Engineer: The target is a bacterial antibiotic biosynthesis monooxygenase, or one domain of it: MAIFHIAYHGYRQKPSQEQFEEFAGMLSAYFAAAPYIEDGAAGRYAGPAEDGFHDAAWVKFNSVDDYAVHMRSPHGEDEATHLKETVARVRSFDIITPDEPADTAEKLIDLYKERWELFPDVAKVLREDVDAHFPYL

The starting design is a 90-residue minibinder: SSNMTKEEREQQAKNNEIFMSAAMTIIAGIFLKMYRKANPELSGLSPEESEKIYEEIDEIIDKAFEIADKYATPKQKELLKVFRKVNKKV

The two are predicted to dock like this:
Amino acid sequence: MAIFHIAYHGYRQKPSQEQFEEFAGMLSAYFAAAPYIEDGAAGRYAGPAEDGFHDAAWVKFNSVDDYAVHMRSPHGEDEATHLKETVARVRSFDIITPDEPADTAEKLIDLYKERWELFPDVAKVLREDVDAHFPYL
Amino acid sequence: SSNMTKEEREQQAKNNEIFMSAAMTIIAGIFLKMYRKANPELSGLSPEESEKIYEEIDEIIDKAFEIADKYATPKQKELLKVFRKVNKKV
């Protein structure tokens, strides 16, 4: 049983190769250190430039409970400021393995609603300043 | 180890949540500082104004390191060494 969370980011200015390598390295080490993350990595977006993305990351969770820890956690003290200043575009989606309970997708969507209630400043930035699309946003 | 009480597991989970939040604050702060230094013209700020912003980012990063180090497991402290190495370059 697994849930894969995948995200693509486009920045207001494309990061240099050096900036990207340092950032992706820190994120990949962060995923390896999180007890609720089974596996993950960050890297370059390999799709067409016109898509407007520069990086991508994937994260594997072994359960909805582990996914919920991620969704209920703050992603840094000033996430809203950092998103507003640096991120132009974000897209994400989840892959649910076939052996997950039938109600897993509904639970993931409800966790997005909970996240926006927990972190309303982040939700406001994503609605108003970033080209983003998320449930209940 | 594997024979931890319920209370010990709950405290470890709480410590991990605090650590992971502080760790992401560090990553985001380092990235923002790198981003601004590579794109100084985008801010429209004077060099003096930019230096104040870098000092504010550094204060946030330093506080986050203090919190992260307090709550880190030994394995998680190795992650902080990686972050310190990158931070020194910026």

Where do they meet?

Analyst: The binder's first helix runs across target Phe23, Met26 and Tyr30, and alongside the target stretch from His75 to Thr86. The binder loop that follows reaches target Gln13, and the third helix rests on target Glu22, Met26, Ala29 and Tyr30. All structures and outcomes here are computed predictions, not measurements.

Engineer: Binder Met34, in the first helix, lies against target Gln19 and Glu22, with a backbone hydrogen bond to Gln19. Does p.Met34Leu weaken the interaction?

Analyst: Yes, the predicted interaction is far weaker, so the start remains the running best. Leucine keeps the contacts with target Gln19 but loses Glu22. Its shorter, branched side chain probably cannot span the surface that flexible methionine covers.

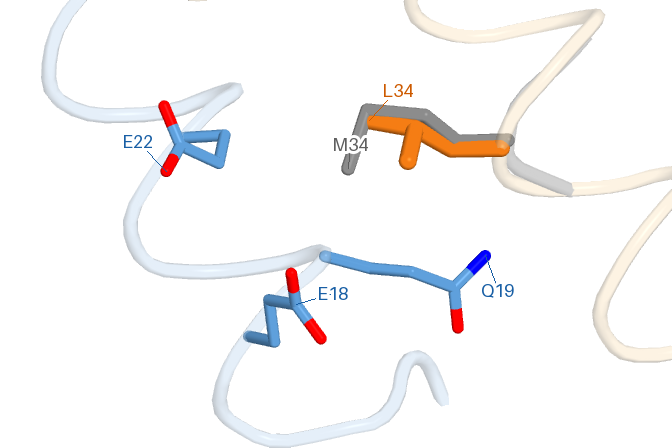
Binder p.Met34Leu is shown with the old side chain gray, the new one orange, and target Glu18, Gln19 and Glu22 blue. Throughout, dashed lines are the polar contacts of just the one model drawn; a bond that most other predictions lack is treated as absent in the text.

Engineer: In the same helix, Thr25 hydrogen-bonds to the backbone of target Glu77, and Leu32 touches target His82 and Glu85. How do p.Thr25Asn and p.Leu32Asn together alter recognition?

Analyst: Predicted recognition worsens greatly, and both are dropped. Binder Asn25 preserves the hydrogen bond, while Asn32 holds target His82 but loses Glu85. Giving up leucine's nonpolar surface may be the cost, though this mutant cannot separate the mutations.

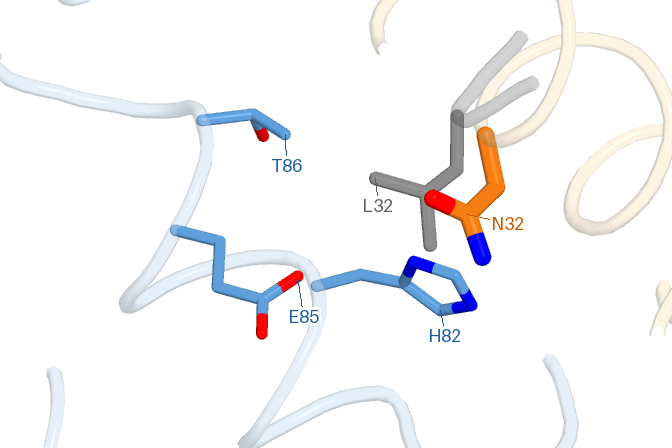
Binder p.Leu32Asn is shown with target His82, Glu85 and Thr86.

Engineer: Binder Asn16, earlier in that helix, sits against target Pro35. In short, what is the expected effect of p.Asn16Asp?

Analyst: It is expected to enhance binding, and this mutant becomes the running best. Aspartate has nearly the same shape, adds a negative charge and still touches target Pro35. The contacts do not explain the gain.

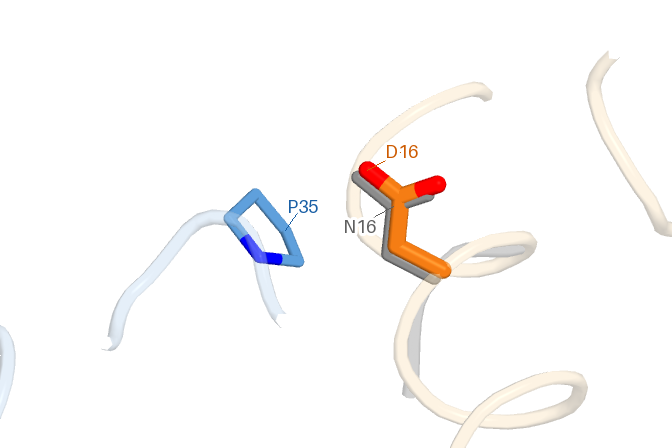
Binder p.Asn16Asp appears beside target Pro35.

Engineer: Binder Asn39, in the loop after the first helix, touches target Gln13. Does p.Asn39Met make this a weaker binder?

Analyst: Yes, a far weaker one in the prediction, so asparagine stays. The mutant cannot be placed reliably on the target, which leaves its contacts unknown. Asparagine may support a loop shape that methionine disfavors, but that is conjecture.

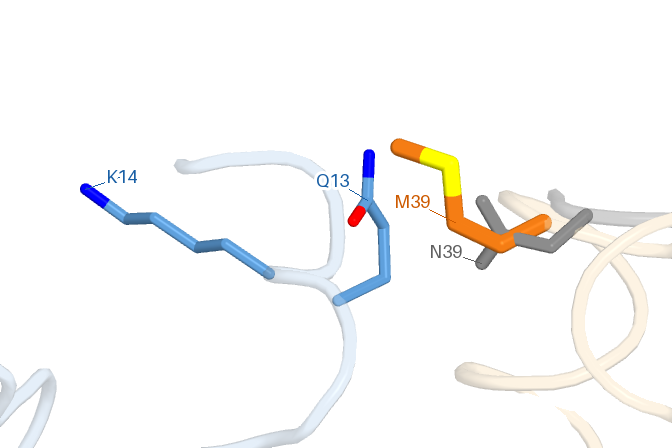
Binder p.Asn39Met is shown with target Gln13 and Lys14.

Engineer: Binder Asp62, in the second helix, has no consistent contact with the target. Is the binder improved by p.Asp62Glu?

Analyst: It appears not; predicted binding hardly changes, and the mutation is left out. Glutamate makes no lasting contact either, so lengthening this acidic side chain probably matters little to the interface.

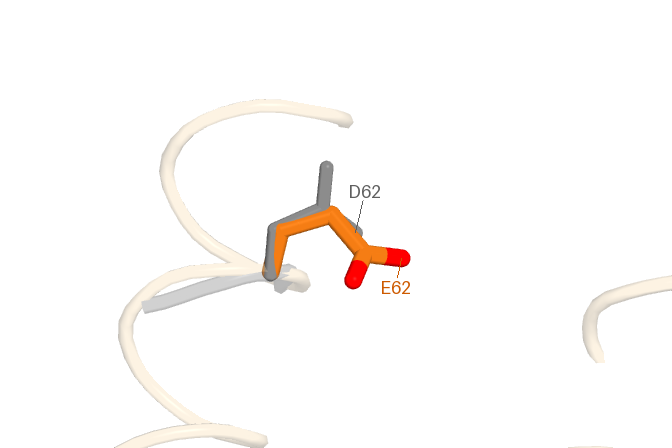
Binder p.Asp62Glu is shown with no target residue near enough to draw.

Engineer: In the binder's first helix, Gly29 grazes target His82. Binder Tyr35 contacts target Gln13 and Thr86 and hydrogen-bonds to the Gln13 backbone. Is binding gained or reduced with p.Gly29Ser plus p.Tyr35His?

Analyst: Neither; predicted binding is about the same, and the running best stands. Serine still only brushes target His82. Histidine keeps target Thr86 but loses Gln13, and binder Thr25 stops resting against target Glu77. The tyrosine's hydrogen bond seems dispensable, at least in this pairing.

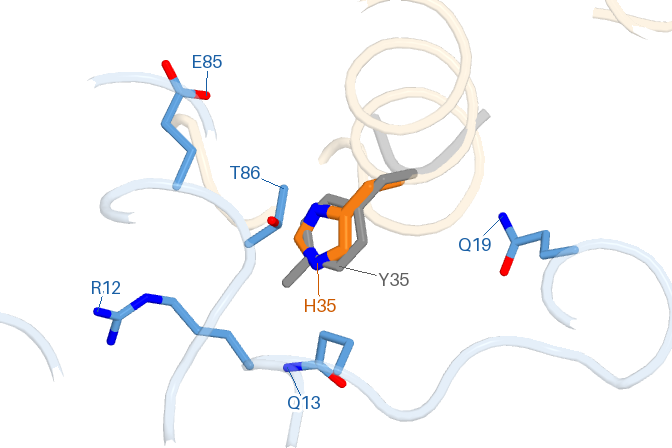
Binder p.Tyr35His appears among target Arg12, Gln13, Gln19, Glu85 and Thr86.

Engineer: Binder Ala28, also in the first helix, touches target His82. Does p.Ala28Leu weaken the interaction?

Analyst: No, the modelled interaction tightens, and Leu28 joins Asp16 in the running best. Leucine reaches target Glu79 as well as His82, with a less consistent contact to Phe23. It probably fills space that alanine's methyl group leaves empty.

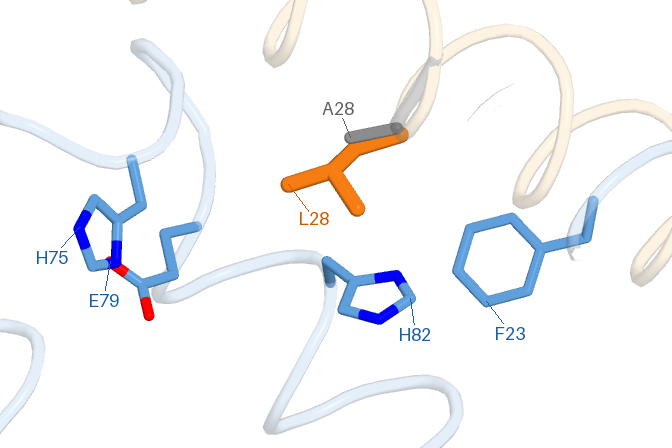
Binder p.Ala28Leu is shown with target Phe23, His75, Glu79 and His82.

Engineer: In the binder's third helix, Leu79 lies against target Ala29 and Tyr30, while Asn87 has no regular target partner. How do p.Leu79Ala and p.Asn87Arg alter recognition?

Analyst: Predicted recognition improves, and both enter the running best. Binder Ala79 keeps only target Ala29, and Arg87 finds no stable contact. Elsewhere, binder Gln76 now touches target Ala33 and hydrogen-bonds to its backbone, and binder Val82 meets target Met26. A smaller side chain may let the helix settle closer, but arginine could contribute through charge or helix stability, so neither takes sole credit.

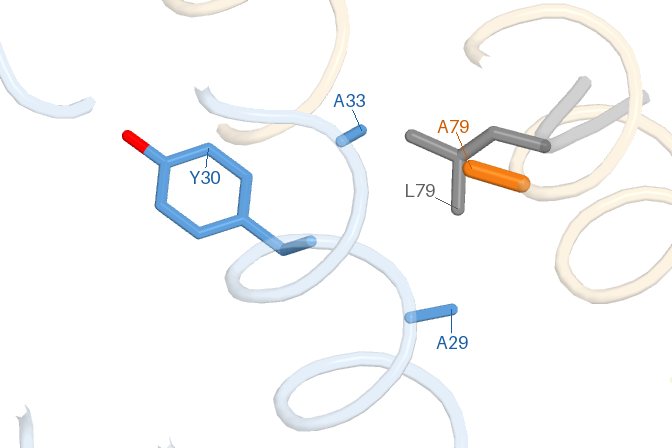
Binder p.Leu79Ala is shown with target Ala29, Tyr30 and Ala33.

Engineer: Back in the first helix, binder Ser21 skims target Pro74 and Gly76, and binder Leu28 rests on target Glu79 and His82. What effect is expected from p.Ser21Ala with p.Leu28Phe?

Analyst: Essentially none is expected, and neither is kept. Alanine lightly touches the same target loop, now including Glu77. Phenylalanine contacts target Phe23, Asp78, Glu79 and His82, and binder Ile27 gains target Leu27. There seems to be room for a ring, but leucine may already supply most of the benefit of filling that space.

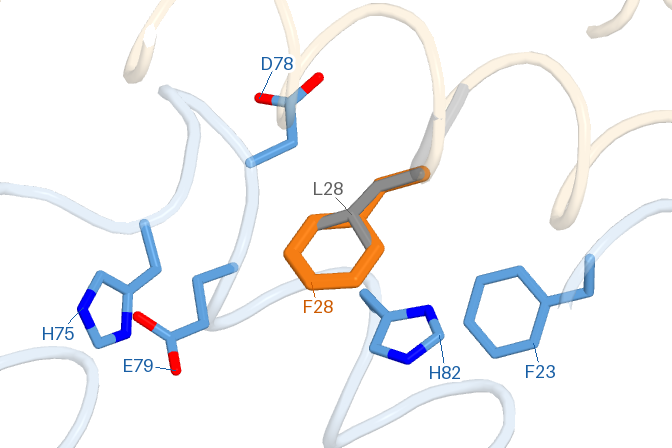
Binder p.Leu28Phe appears among target Phe23, His75, Asp78, Glu79 and His82.

Engineer: Binder Gln11, in the first helix, and Ile67, in the second, have no persistent target contacts. Do p.Gln11Glu and p.Ile67Glu make a weaker binder?

Analyst: Not weaker, just about equivalent in the prediction, so the running best is unchanged. Neither glutamate settles on the target, which probably explains why the added negative charge has so little effect.

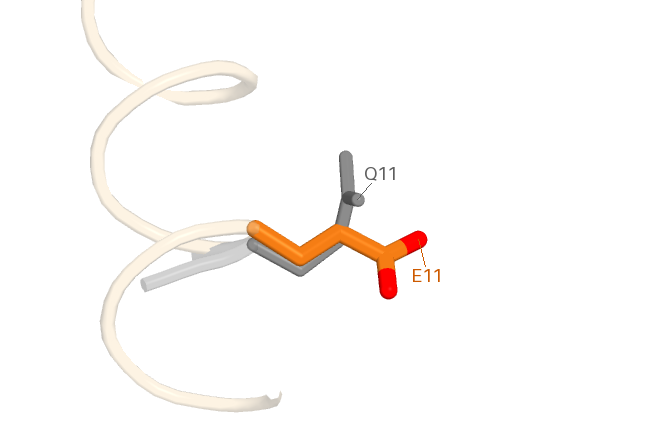
Binder p.Gln11Glu is shown with no target residue within drawing range.

Engineer: Binder Met24 lies among target Leu27, Tyr30, His75 and Gly76. Further along the first helix, Gly29 now grazes target Asp78. Is the binder improved by p.Met24Phe with p.Gly29Met?

Analyst: It appears not; computed binding stays about level, and neither is carried forward. Phenylalanine contacts target Tyr30, His75 and Glu79, and the new methionine rests on target Asp78. Binder Thr25 moves its hydrogen bond from the target's Glu77 backbone to Asp78. Binder Ile27 trades target Phe23 for Leu27, while binder Leu28 picks up Phe23. These gains and losses plausibly cancel.

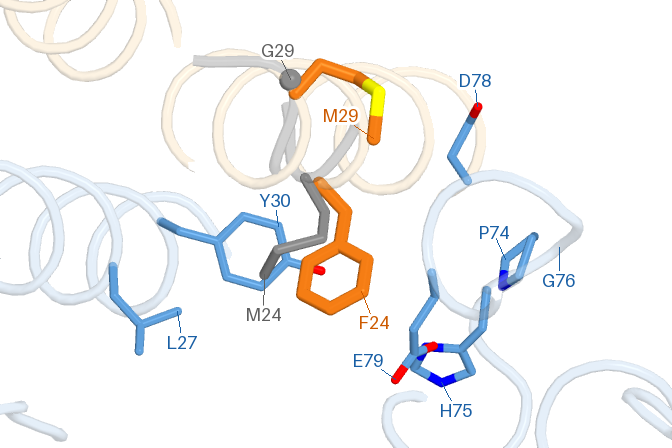
Binder p.Met24Phe and p.Gly29Met are shown with target residues including Leu27, Tyr30, His75, Asp78 and Glu79.

Engineer: Binder Tyr35 still touches target Gln13 and Thr86 and bonds to the Gln13 backbone. Is binding gained or reduced with p.Tyr35Gln alone?

Analyst: Neither, by prediction, and tyrosine stays. Glutamine touches target Gln13, makes a backbone hydrogen bond with it and also bonds to target Gln19. Binder Asn39 gains a hydrogen bond to target Gln13, while binder Phe31 loses target Thr86. Together with the histidine mutant, this suggests that the position accepts several polar arrangements.

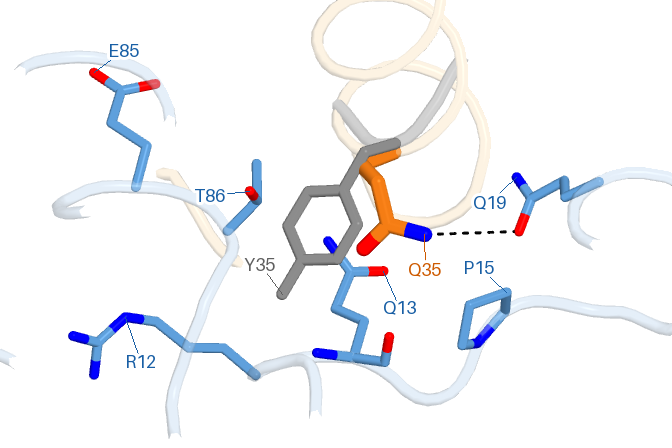
Binder p.Tyr35Gln is shown with target Arg12, Gln13, Pro15, Gln19, Glu85 and Thr86.

Engineer: Binder Asp16 rests against target Pro35. Does p.Asp16Ile weaken the interaction?

Analyst: No, the predicted interaction is essentially unaffected, and aspartate is retained. Isoleucine touches target Pro35 and Tyr36, and binder Glu17 gains target Pro74. Negative charge therefore seems unnecessary here, and nonpolar contact may offer another route to a similar result.

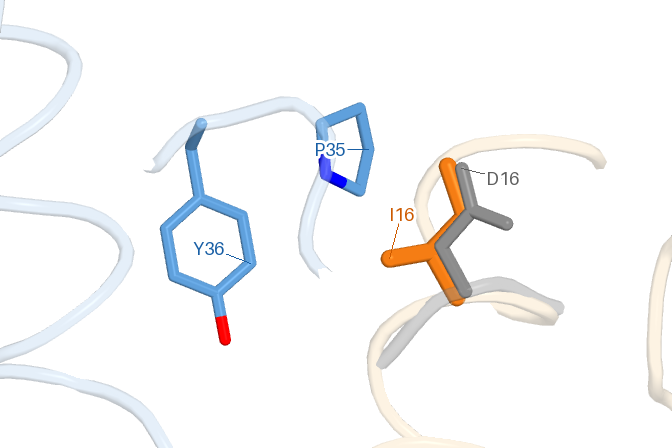
Binder p.Asp16Ile appears beside target Pro35 and Tyr36.

Engineer: One helical turn along, binder Met20 nestles against target Tyr30, Ala33, Ala34 and Tyr36. How does p.Met20Tyr alter recognition?

Analyst: Modelled recognition worsens, so methionine stays. Tyrosine keeps those partners, adds target Pro35 and hydrogen-bonds to the backbones of target Ala33 and Ala34. However, binder Gln76 loses both its contact and its hydrogen bond with target Ala33. The rigid ring may displace that glutamine, costing more than its own contacts repay.

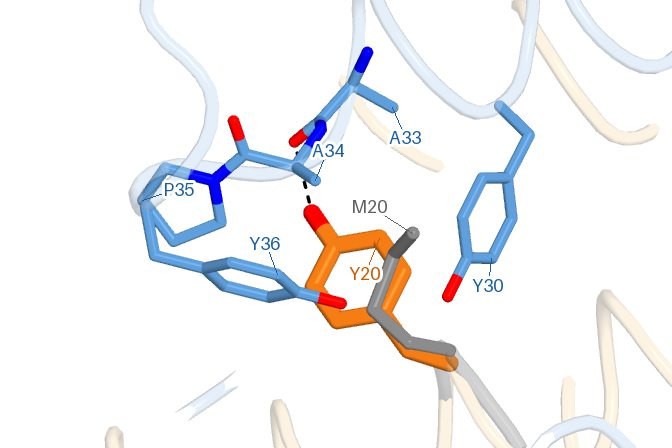
Binder p.Met20Tyr is shown with target Tyr30, Ala33, Ala34, Pro35 and Tyr36.

Engineer: Binder Ser21 only brushes target Pro74 and Gly76. Binder Lys89, in the third helix, lies against target Glu22 and forms a salt bridge with it. Briefly, what is expected from p.Ser21Gln plus p.Lys89Gln?

Analyst: No appreciable effect on binding is expected, and both are set aside. Binder Gln21 sits more fully on target Pro74 and Gly76, while Gln89 loses the salt bridge and scarcely reaches target Glu22. Target His82 gains a backbone hydrogen bond with binder Leu28 and swaps contact with binder Phe31 for Leu32. Better loop contact may offset the lost charge pair, or both may matter little.

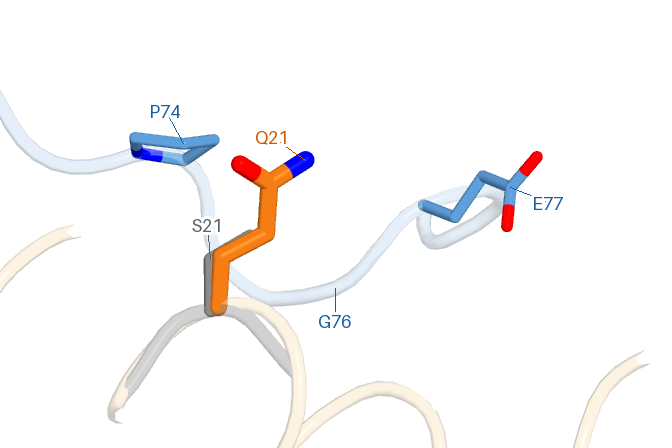
Binder p.Ser21Gln is shown with target Pro74, Gly76 and Glu77.

Engineer: Binder Ile60, in the second helix, makes no sustained target contact. Does p.Ile60Lys give a weaker binder?

Analyst: It is predicted to be roughly equivalent, and isoleucine remains. Lysine forms a salt bridge with target Asp78. Binder Leu28 gains target Phe23, while binder Met24 loses target Leu27. The new bridge may only just repay the cost of restraining the lysine and removing water from the charges.

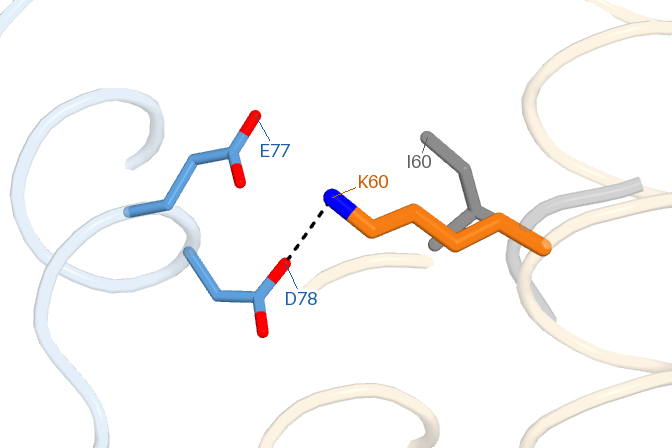
Binder p.Ile60Lys appears beside target Glu77 and Asp78.

Engineer: Which design comes out best overall?

Analyst: The one carrying p.Asn16Asp, p.Ala28Leu, p.Leu79Ala and p.Asn87Arg. Its predicted binding is far better than the start's, and its interface is modelled with confidence. Its sequence is: SSNMTKEEREQQAKNDEIFMSAAMTIILGIFLKMYRKANPELSGLSPEESEKIYEEIDEIIDKAFEIADKYATPKQKEALKVFRKVRKKV

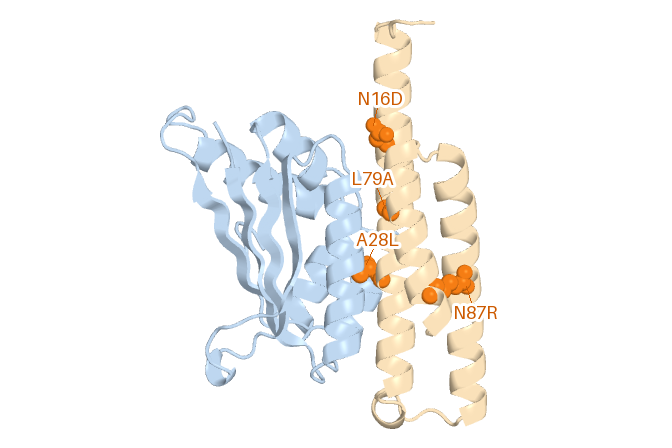
The whole final complex shows the target in pale blue, the binder in pale orange, and side chains that differ from the start as orange spheres.

Engineer: What does this target want from a binder?

Analyst: The predictions favor a nonpolar face on the first helix, with binder Met20, Met24, Ile27, Leu28 and Phe31 covering the area around target Phe23, Met26, Tyr30 and His82. Binder position 28 prefers leucine to alanine, with no evident benefit from a ring. Flexible methionine is favored over tyrosine at 20 and over leucine at 34.

On the binder's third helix, they favor small Ala79 together with Arg87, a combination in which Gln76 reaches target Ala33 and Val82 reaches target Met26. Binder position 16 does well with aspartate or isoleucine, and 35 tolerates several polar side chains.

They argue against replacing binder Asn39 with methionine, or Thr25 and Leu32 together with asparagine. Extra hydrogen bonds and salt bridges bring no dependable predicted gain, so the favored side chains are those that fill the available space without displacing their neighbors.